Mutations at the interface of a nanobody designed against a Butyrivibrio mRNA interferase

The site on this Butyrivibrio mRNA interferase posed a problem of mixed chemistry. Acidic, basic and nonpolar side chains lay close together on its strands and loops, and a binder had to make up for the water it displaced from any charged group it covered. A nanobody (VHH) directed at this surface was varied one mutation at a time, with each mutant made from, and compared with, the best design so far. All structures and effects on binding were computational predictions, not measurements.

Target sequence: MVRRGEIYLADLGAGVGSEQKGERPVIIVQNNKGNKYSPTVSVVPITTKIHKSAGMPTHVLLGKIAGLDMESACMAEQVMTIDKKRLIARIGKLPENVMSRDIAKALNIQLDLKVGKKRNGKD

Starting nanobody: QVQLVESGGGSVQAGGSLRLSCAASGKTDSIALMGWFRQAPGKEREGVAALSIFLGKTYYADSVKGRFTVSLDNAKNTVYLQMNSLKPEDTALYYCAARWTIRKDGLDTSGYDYWGQGTQVTVSA

Predicted complex (target, then binder):
């Protein structure tokens, strides 16, 4: 069973246009009930082109993490659902504070999530 | 597409050092592995050293371990091969190569999708 916060090497395939492609690390961002029961998983891909991440609110700088010796960032704007068969091997796991604060913030920005916010005005 | 341009080859006496560079351009964010290969006259192309872009794992042929070091500058999309304690048997045309996949041995030529033109290294006795 894959778990939220784990990093896997994944085969993203050939992609189209600006889609992330090839074999690269991804972060599991799906809840663990989905991870247990679904044939698919929601992931965020990782890049080592961290110089492009400056000023990108949907990118999270990760530094060097267990199993990845290269400075890395994740790209929440590239969040996608893939079949679990595309997962090749577990690389490591992110600390919970990175997942719950940094990754969650980047995903909220990408997806424009406003859960629990008070609406302004007379709607 | 990816293009690879090697530089830094030349002639040196045995015991000397050279540093090869391979600049990658194009859609480089898909590259998972970069490596150095060499081919001496009359011999098959062989893997020398390689580096996994995402995992940081390095690969070295037994004949170069302890003498050669592969490294990466991601900002410049450039991989380097530092060659120390060079021997006449290191004389060869050195190629840079890149691939999309990580699962095979990093020194296996059959897995590489992109190749440079090569840079000559000549080590005199």
């Amino acid at each position: 069973m894959v778990r939220r916060g784990e990093i896997y090497l994944a085969d993203l395939g050939a992609g189209v246009g600006s889609e992330q492609k090839g074999e690269r690390p991804v972060i599991i961002v799906q809840n663990n009930k989905g991870n247990k029961y679904s044939p698919t998983v929601s992931v965020v891909p990782i890049t080592t082109k961290i110089h492009k991440s400056a000023g990108m609110p949907t990118h999270v700088l990760l530094g060097k993490i267990a199993g990845l010796d290269m400075e890395s960032a994740c790209m929440a704007e590239q969040v996608m659902t893939i079949d679990k068969k595309r997962l090749i091997a577990r690389i490591g796991k992110l600390p919970e504070n990175v997942m719950s604060r940094d990754i969650a913030k980047a995903l909220n920005i990408q997806l424009d999530l406003k859960v629990g916010k008070k609406r302004n005005g007379k709607d | 597409q990816v293009q690879l341009v090697e530089s830094g080859g030349g002639s040196v006496q045995a015991g000397g050092s050279l540093r090869l560079s391979c600049a990658a351009s194009g859609k480089t964010d898909s590259i998972a592995l970069m490596g150095w290969f060499r081919q001496a006259p009359g011999k098959e192309r062989e893997g020398v050293a390689a580096l996994s872009i995402f995992l940081g794992k390095t690969y070295y042929a037994d004949s170069v371990k302890g003498r050669f070091t592969v490294s990466l500058d991601n900002a410049k999309n450039t991989v380097y091969l530092q060659m120390n304690s060079l021997k006449p048997e290191d004389t060869a045309l050195y190629y840079c190569a890149a691939r999309w996949t990580i699962r095979k041995d990093g020194l296996d030529t059959s897995g590489y999708d992109y190749w440079g033109q090569g840079t000559q290294v000549t080590v005199s006795a």

Residues were numbered sequentially along each chain, not by an antibody scheme. In the starting model, CDR1 of the binder met target K21 and R24, while F54 and L55 in CDR2 lay against target R24, P25, T48 and I91. CDR3 residues W100 to R103 gathered around target E23 and reached target L9 and I88. Framework residues touched target T48, K49 and M70.

Put simply, K27D in CDR1 was predicted to make the binder hold the target far more tightly. The original lysine had only grazed target G17 and K21, whereas the aspartate formed a salt bridge with K21. Replacing a like charge with an opposite one beside that lysine probably accounted for much of the gain. Elsewhere, binder R103 gained a backbone hydrogen bond to target E23, and binder F54 lost its contact with target T48. K27D was carried forward.

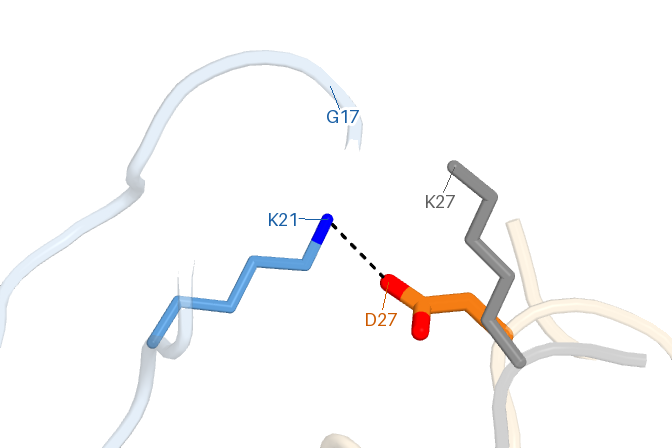
The K27D mutation with target G17 and K21, showing the old side chain in gray, the new one in orange and the target residues in blue. Each close-up shows one of several predicted models, with close polar atoms joined by dashes; the description keeps to bonds found in a majority of the models.

Following I53L in CDR2, predicted binding was enhanced. Isoleucine had made only marginal contact with target T48 and M70, while leucine formed a backbone hydrogen bond to T48. Moving the side-chain branch away from the main chain may have let the loop settle closer. Binder W100 also gained contact with target K21, although binder N74 stopped packing against target T48 and binder R103 lost a salt bridge to target D11. I53L was kept alongside K27D.

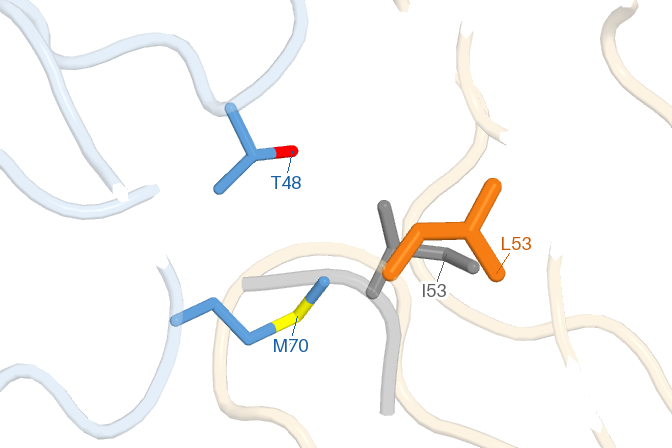
The I53L mutation with target T48 and M70.

By the model's reckoning, the CDR2 mutant G56D was a weaker binder than the best design so far. Glycine had scarcely reached target M70. Aspartate rested against target D69 and made a backbone hydrogen bond to it, and binder F54 regained contact with target T48. Repulsion between the neighboring carboxylates plausibly outweighed these additions, and glycine was retained.

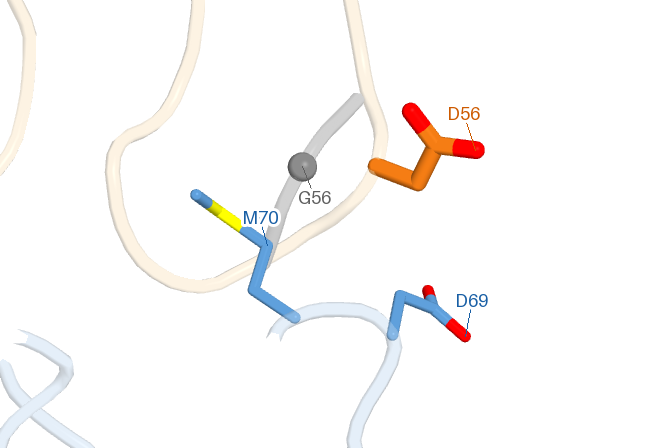
The G56D mutation with target D69 and M70.

All told, the F54L mutant in CDR2 was predicted to bind about as well as the best design so far. Leucine lay against target R24 and P25 just as phenylalanine had, which suggested that this patch needed nonpolar bulk but not necessarily an aromatic ring. With no clear gain, F54 stayed.

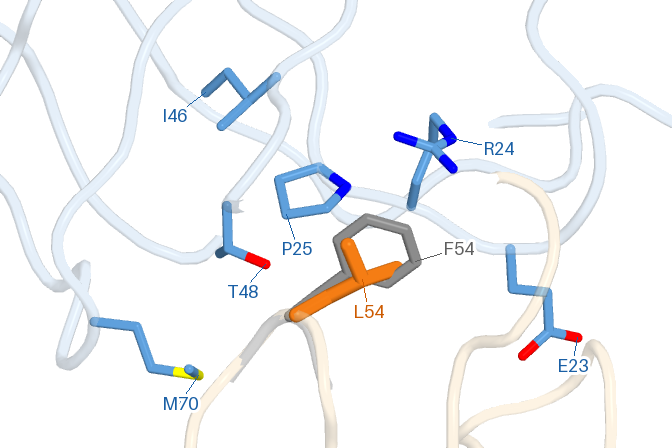
The F54L mutation with target E23, R24, P25, I46, T48 and M70.

For F54Y, the computed effect on binding was unfavorable. Tyrosine preserved the packing against target R24 and P25, and added a hydrogen bond to R24 and contact with target T48. The new bond may not have repaid the cost of taking the hydroxyl out of water. The mutation was not kept.

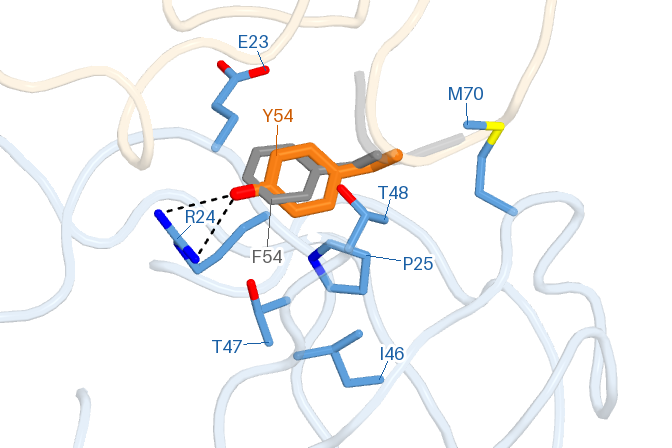
The F54Y mutation with nearby target residues, including R24, P25 and T48.

Introducing F54K into the binder sharply decreased its predicted affinity. The mutant could not be placed reliably on the target, so no contacts could be assigned to the lysine. A positive charge would be expected to suit the phenylalanine's place against target R24 and P25 poorly, in line with the apparent preference for nonpolar residues there. F54 again remained.

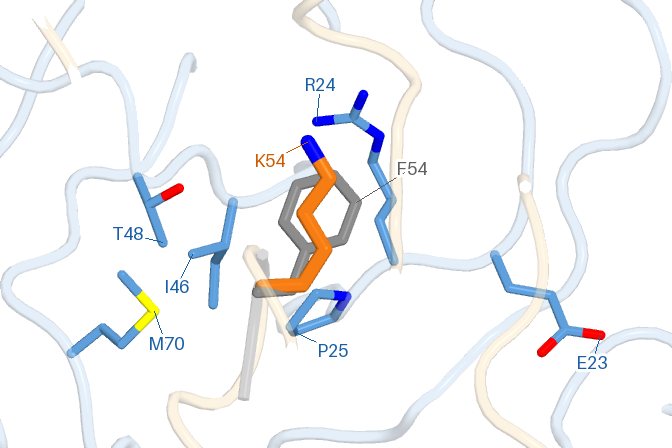
The F54K mutation with nearby target residues, including R24, P25 and I46.

In simple terms, T101S in CDR3 loosened the binder's modelled hold on the target. Threonine had packed against target E23, and serine exchanged that packing for a hydrogen bond to the same residue. The missing methyl group may have mattered more, either as contact surface or as a restraint on the loop. Threonine was retained.

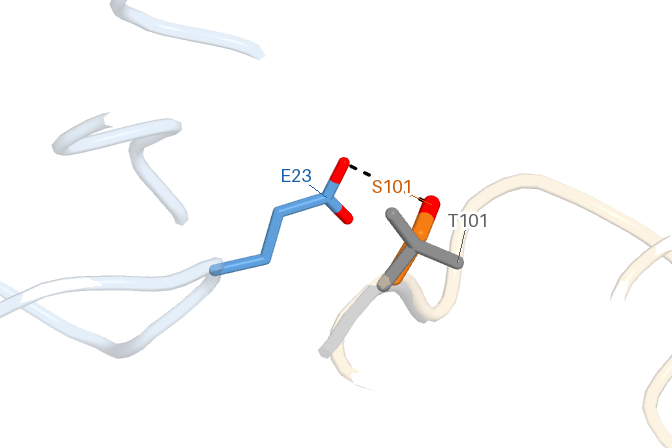
The T101S mutation with target E23.

Following A32V in CDR1, computed binding was greatly reduced. Alanine had only brushed target E23, and valine likewise only brushed target E23 and R24, but the surrounding interface shifted. Binder F54 gained contact with target I46, T47 and T48, while binder L53 lost its backbone hydrogen bond to T48 and binder W100 came away from target A14 and K21. The extra bulk appeared to displace the neighboring loops, and the mutation was discarded.

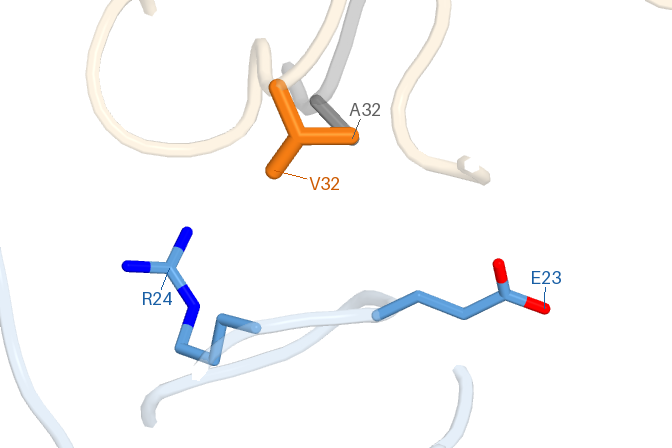
The A32V mutation with target E23 and R24.

According to the model, the T101G mutant was a much weaker binder than the best design so far. The threonine's packing against target E23 dwindled to a faint touch, and a restored salt bridge between binder R103 and target D11 did not compensate. The loss was larger than with serine, consistent with removal of the whole side chain and a more flexible CDR3. T101 stayed.

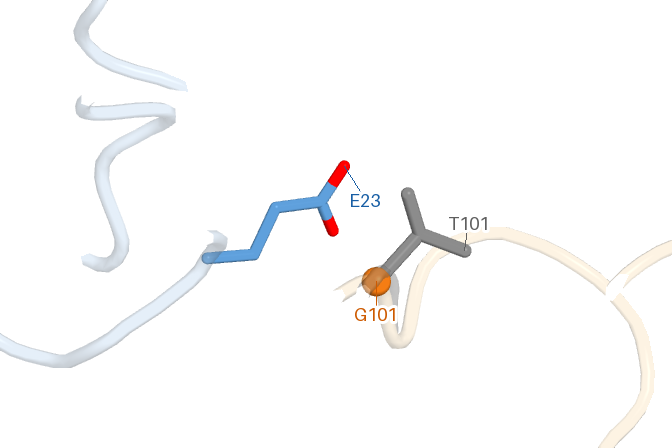
The T101G mutation with target E23.

Overall, the T101R mutant was expected to bind more weakly. Arginine still packed against target E23 and added salt bridges to target D11 and E23. Binder N74 regained packing against target T48, while binder W100 lost contact with target K21. These contacts did not readily explain the decline. Together, the serine, glycine and arginine mutants suggested that the loop favored the compact, branched shape of threonine, which was kept.

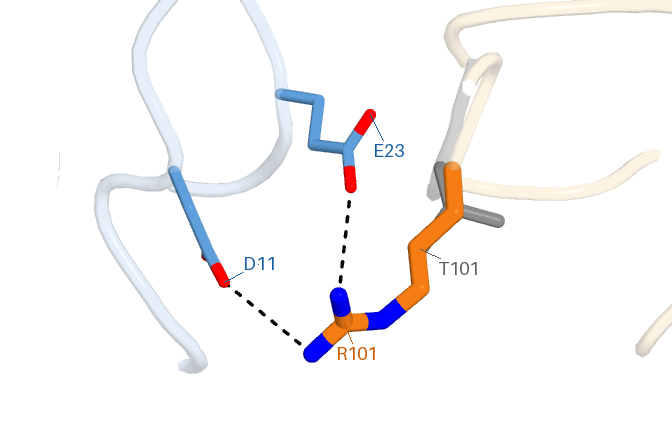
The T101R mutation with target D11 and E23.

The predicted effect of L55K in CDR2 was strongly unfavorable for binding. In the best design so far, leucine lay loosely near target P25, D69, M70 and I91, and lysine kept only the faint contacts with D69 and M70. Added packing of binder D27 against target K21, and of binder F54 against target T48, did not offset the change. Leucine may have sheltered a largely nonpolar patch where a charge was costly, and it was retained.

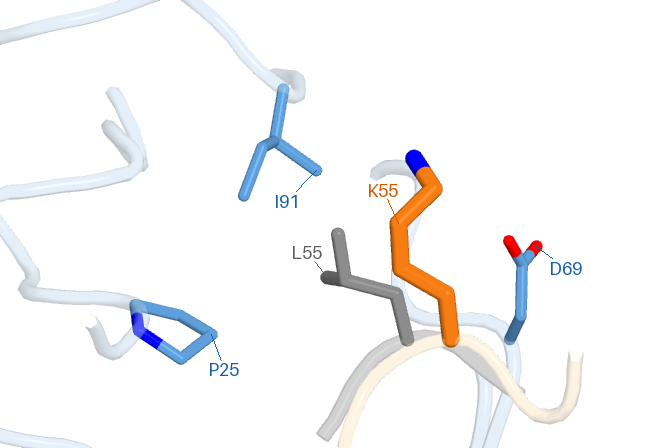
The L55K mutation with target P25, D69 and I91.

Introducing D29E into CDR1 left the computed affinity essentially unchanged. Both residues made a backbone hydrogen bond to target R24. Aspartate also lay against target K49 and paired with target K52, whereas the longer glutamate packed against R24, formed a salt bridge with it and hydrogen-bonded to target T47. One basic partner seemed to substitute for another, and D29 stayed.

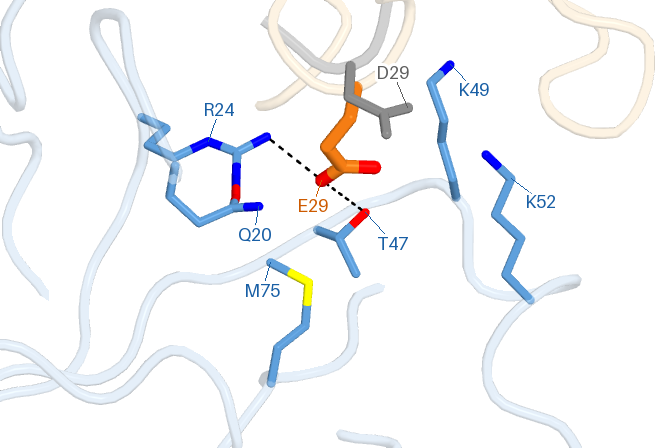
The D29E mutation with nearby target residues, including R24, T47, K49 and K52.

Put simply, W100F in CDR3 tightened predicted binding. Phenylalanine kept the main-chain hydrogen bond with target E23 but gave up the tryptophan's packing against target A14, K21 and G22. Meanwhile, binder R103 recovered its salt bridge with target D11. The smaller ring may have allowed CDR3 to sit better against the acidic residues, although the same bridge had not rescued T101G. W100F joined K27D and I53L in the best design so far.

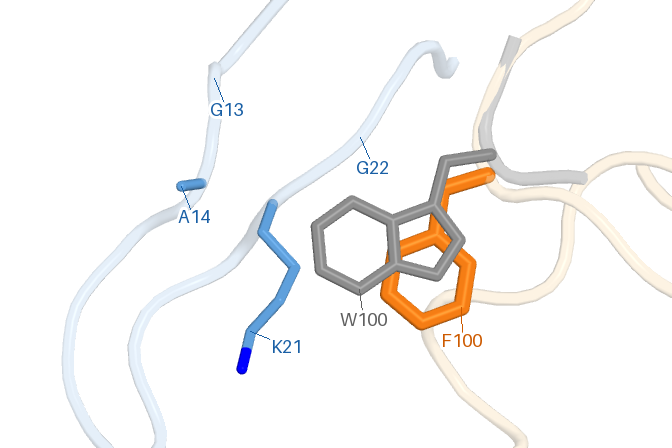
The W100F mutation with target G13, A14, K21 and G22.

Following R103M in CDR3, modelled binding fell steeply. Arginine had formed salt bridges with target D11 and E23, made a backbone hydrogen bond to E23, and packed against both E23 and target I88. Methionine found no lasting contact, and binder I102 also lost its packing against E23, though binder D29 gained contact with target K49. A long side chain without the charged group appeared unable to anchor this end of the loop, so R103 was retained.

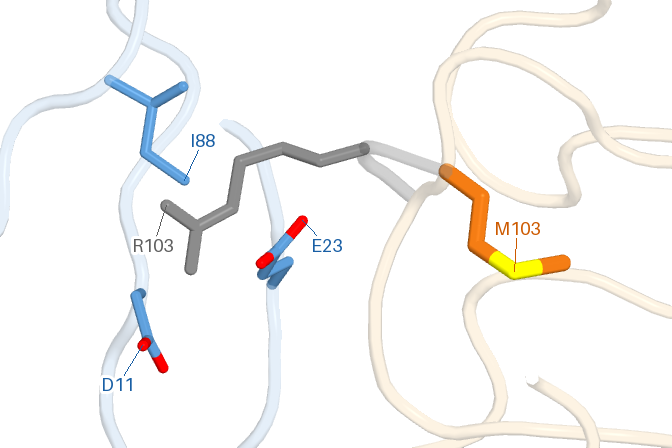
The R103M mutation with target D11, E23 and I88.

By the model's estimate, the CDR1 mutant D27F was a weaker binder than the best design so far. The salt bridge with target K21 gave way to ring packing against target S18 and K21, and binder F100 also gained contact with K21. Aspartate had now outperformed both lysine and phenylalanine, which pointed to charge pairing as the useful feature here. D27 was kept.

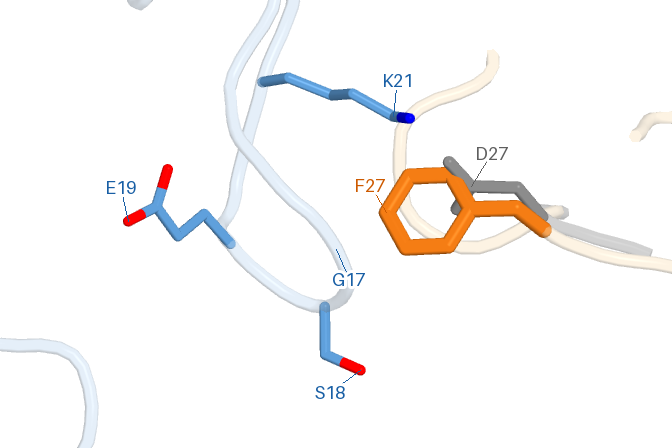
The D27F mutation with target G17, S18, E19 and K21.

All told, the F54Y mutant, this time made in the design carrying F100, was predicted to bind more weakly. Tyrosine again preserved the packing against target R24 and P25 and added a hydrogen bond to R24. The same result in both backgrounds supported the inference that a polar group was a liability at this position, and phenylalanine remained.

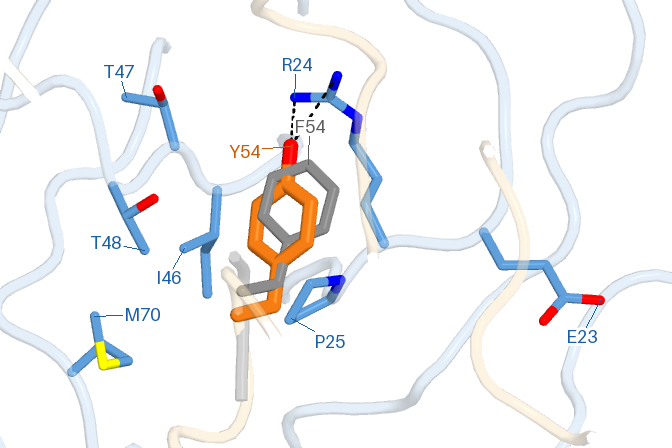
The F54Y mutation with target E23, R24, P25, I46, T47, T48 and M70.

For G56S in CDR2, the computed effect on binding was roughly neutral. Where glycine had only skimmed target M70, serine packed against target D69 and formed hydrogen bonds with it that involved the backbone. Tolerance of serine suggested that the earlier penalty for aspartate arose from its charge or greater size. The added contacts brought no clear benefit, and G56 stayed.

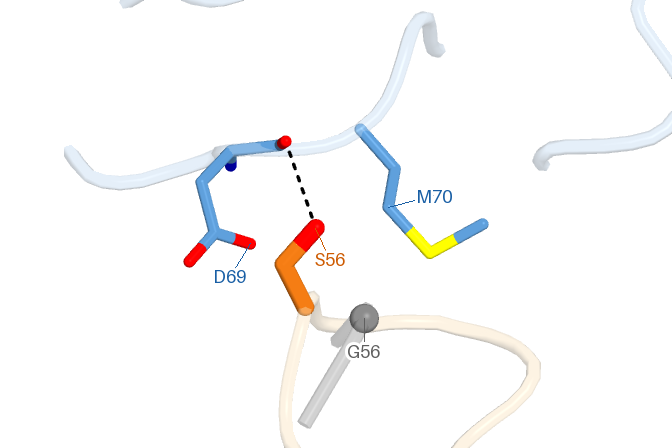
The G56S mutation with target D69 and M70.

Introducing L55Q into CDR2 decreased the binder's predicted affinity. Like lysine, glutamine stayed marginally in touch with target D69 and M70 but lost the leucine's light contacts with target P25 and I91. The milder decline with a neutral amide fitted a position that preferred a nonpolar group and tolerated a charged one least. The mutation was not adopted.

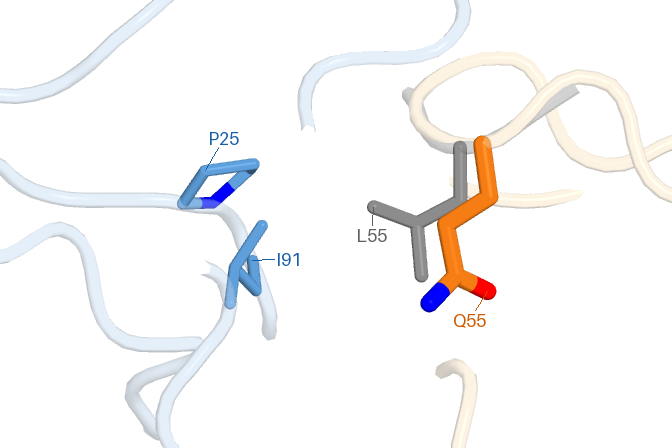
The L55Q mutation with target P25 and I91.

The best design overall carried K27D, I53L and W100F. It was predicted to bind far better than the starting nanobody, and its interface was modelled with confidence.

Final nanobody: QVQLVESGGGSVQAGGSLRLSCAASGDTDSIALMGWFRQAPGKEREGVAALSLFLGKTYYADSVKGRFTVSLDNAKNTVYLQMNSLKPEDTALYYCAARFTIRKDGLDTSGYDYWGQGTQVTVSA

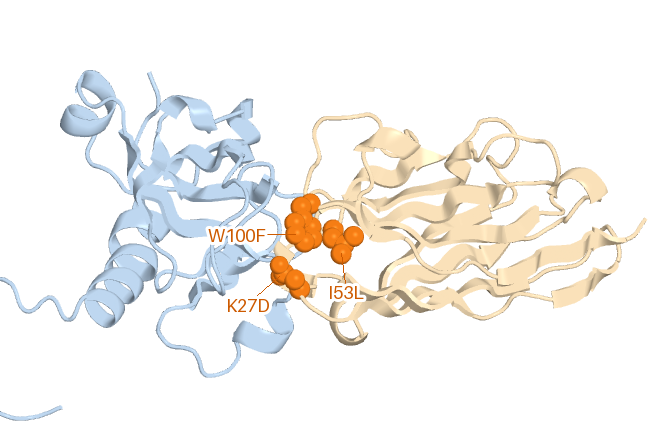
The final complex, with the target in pale blue, the binder in pale orange and the side chains changed by K27D, I53L and W100F as orange spheres.

Taken together, the predictions favored a binder that matched the target's charges at particular points: aspartate at binder position 27 for target K21, either acidic residue at 29 for target K52 or R24, and arginine at 103 for target D11 and E23. Target E23 was the focus of CDR3, which did best with phenylalanine rather than tryptophan at 100 and with threonine at 101. In CDR2, the predictions favored leucine at 53, phenylalanine or leucine at 54 against target R24 and P25, and leucine at 55. Binder S30, I102, N74, A75 and N77 also contacted the target in the final model but were not varied.

The predictions disfavored polar or charged replacements at binder positions 54 and 55, an acid at 56 beside target D69, added bulk at 32, and loss of the arginine at 103. Extra contacts alone were a poor guide, since several mutants gained hydrogen bonds or salt bridges and were still predicted to bind more weakly.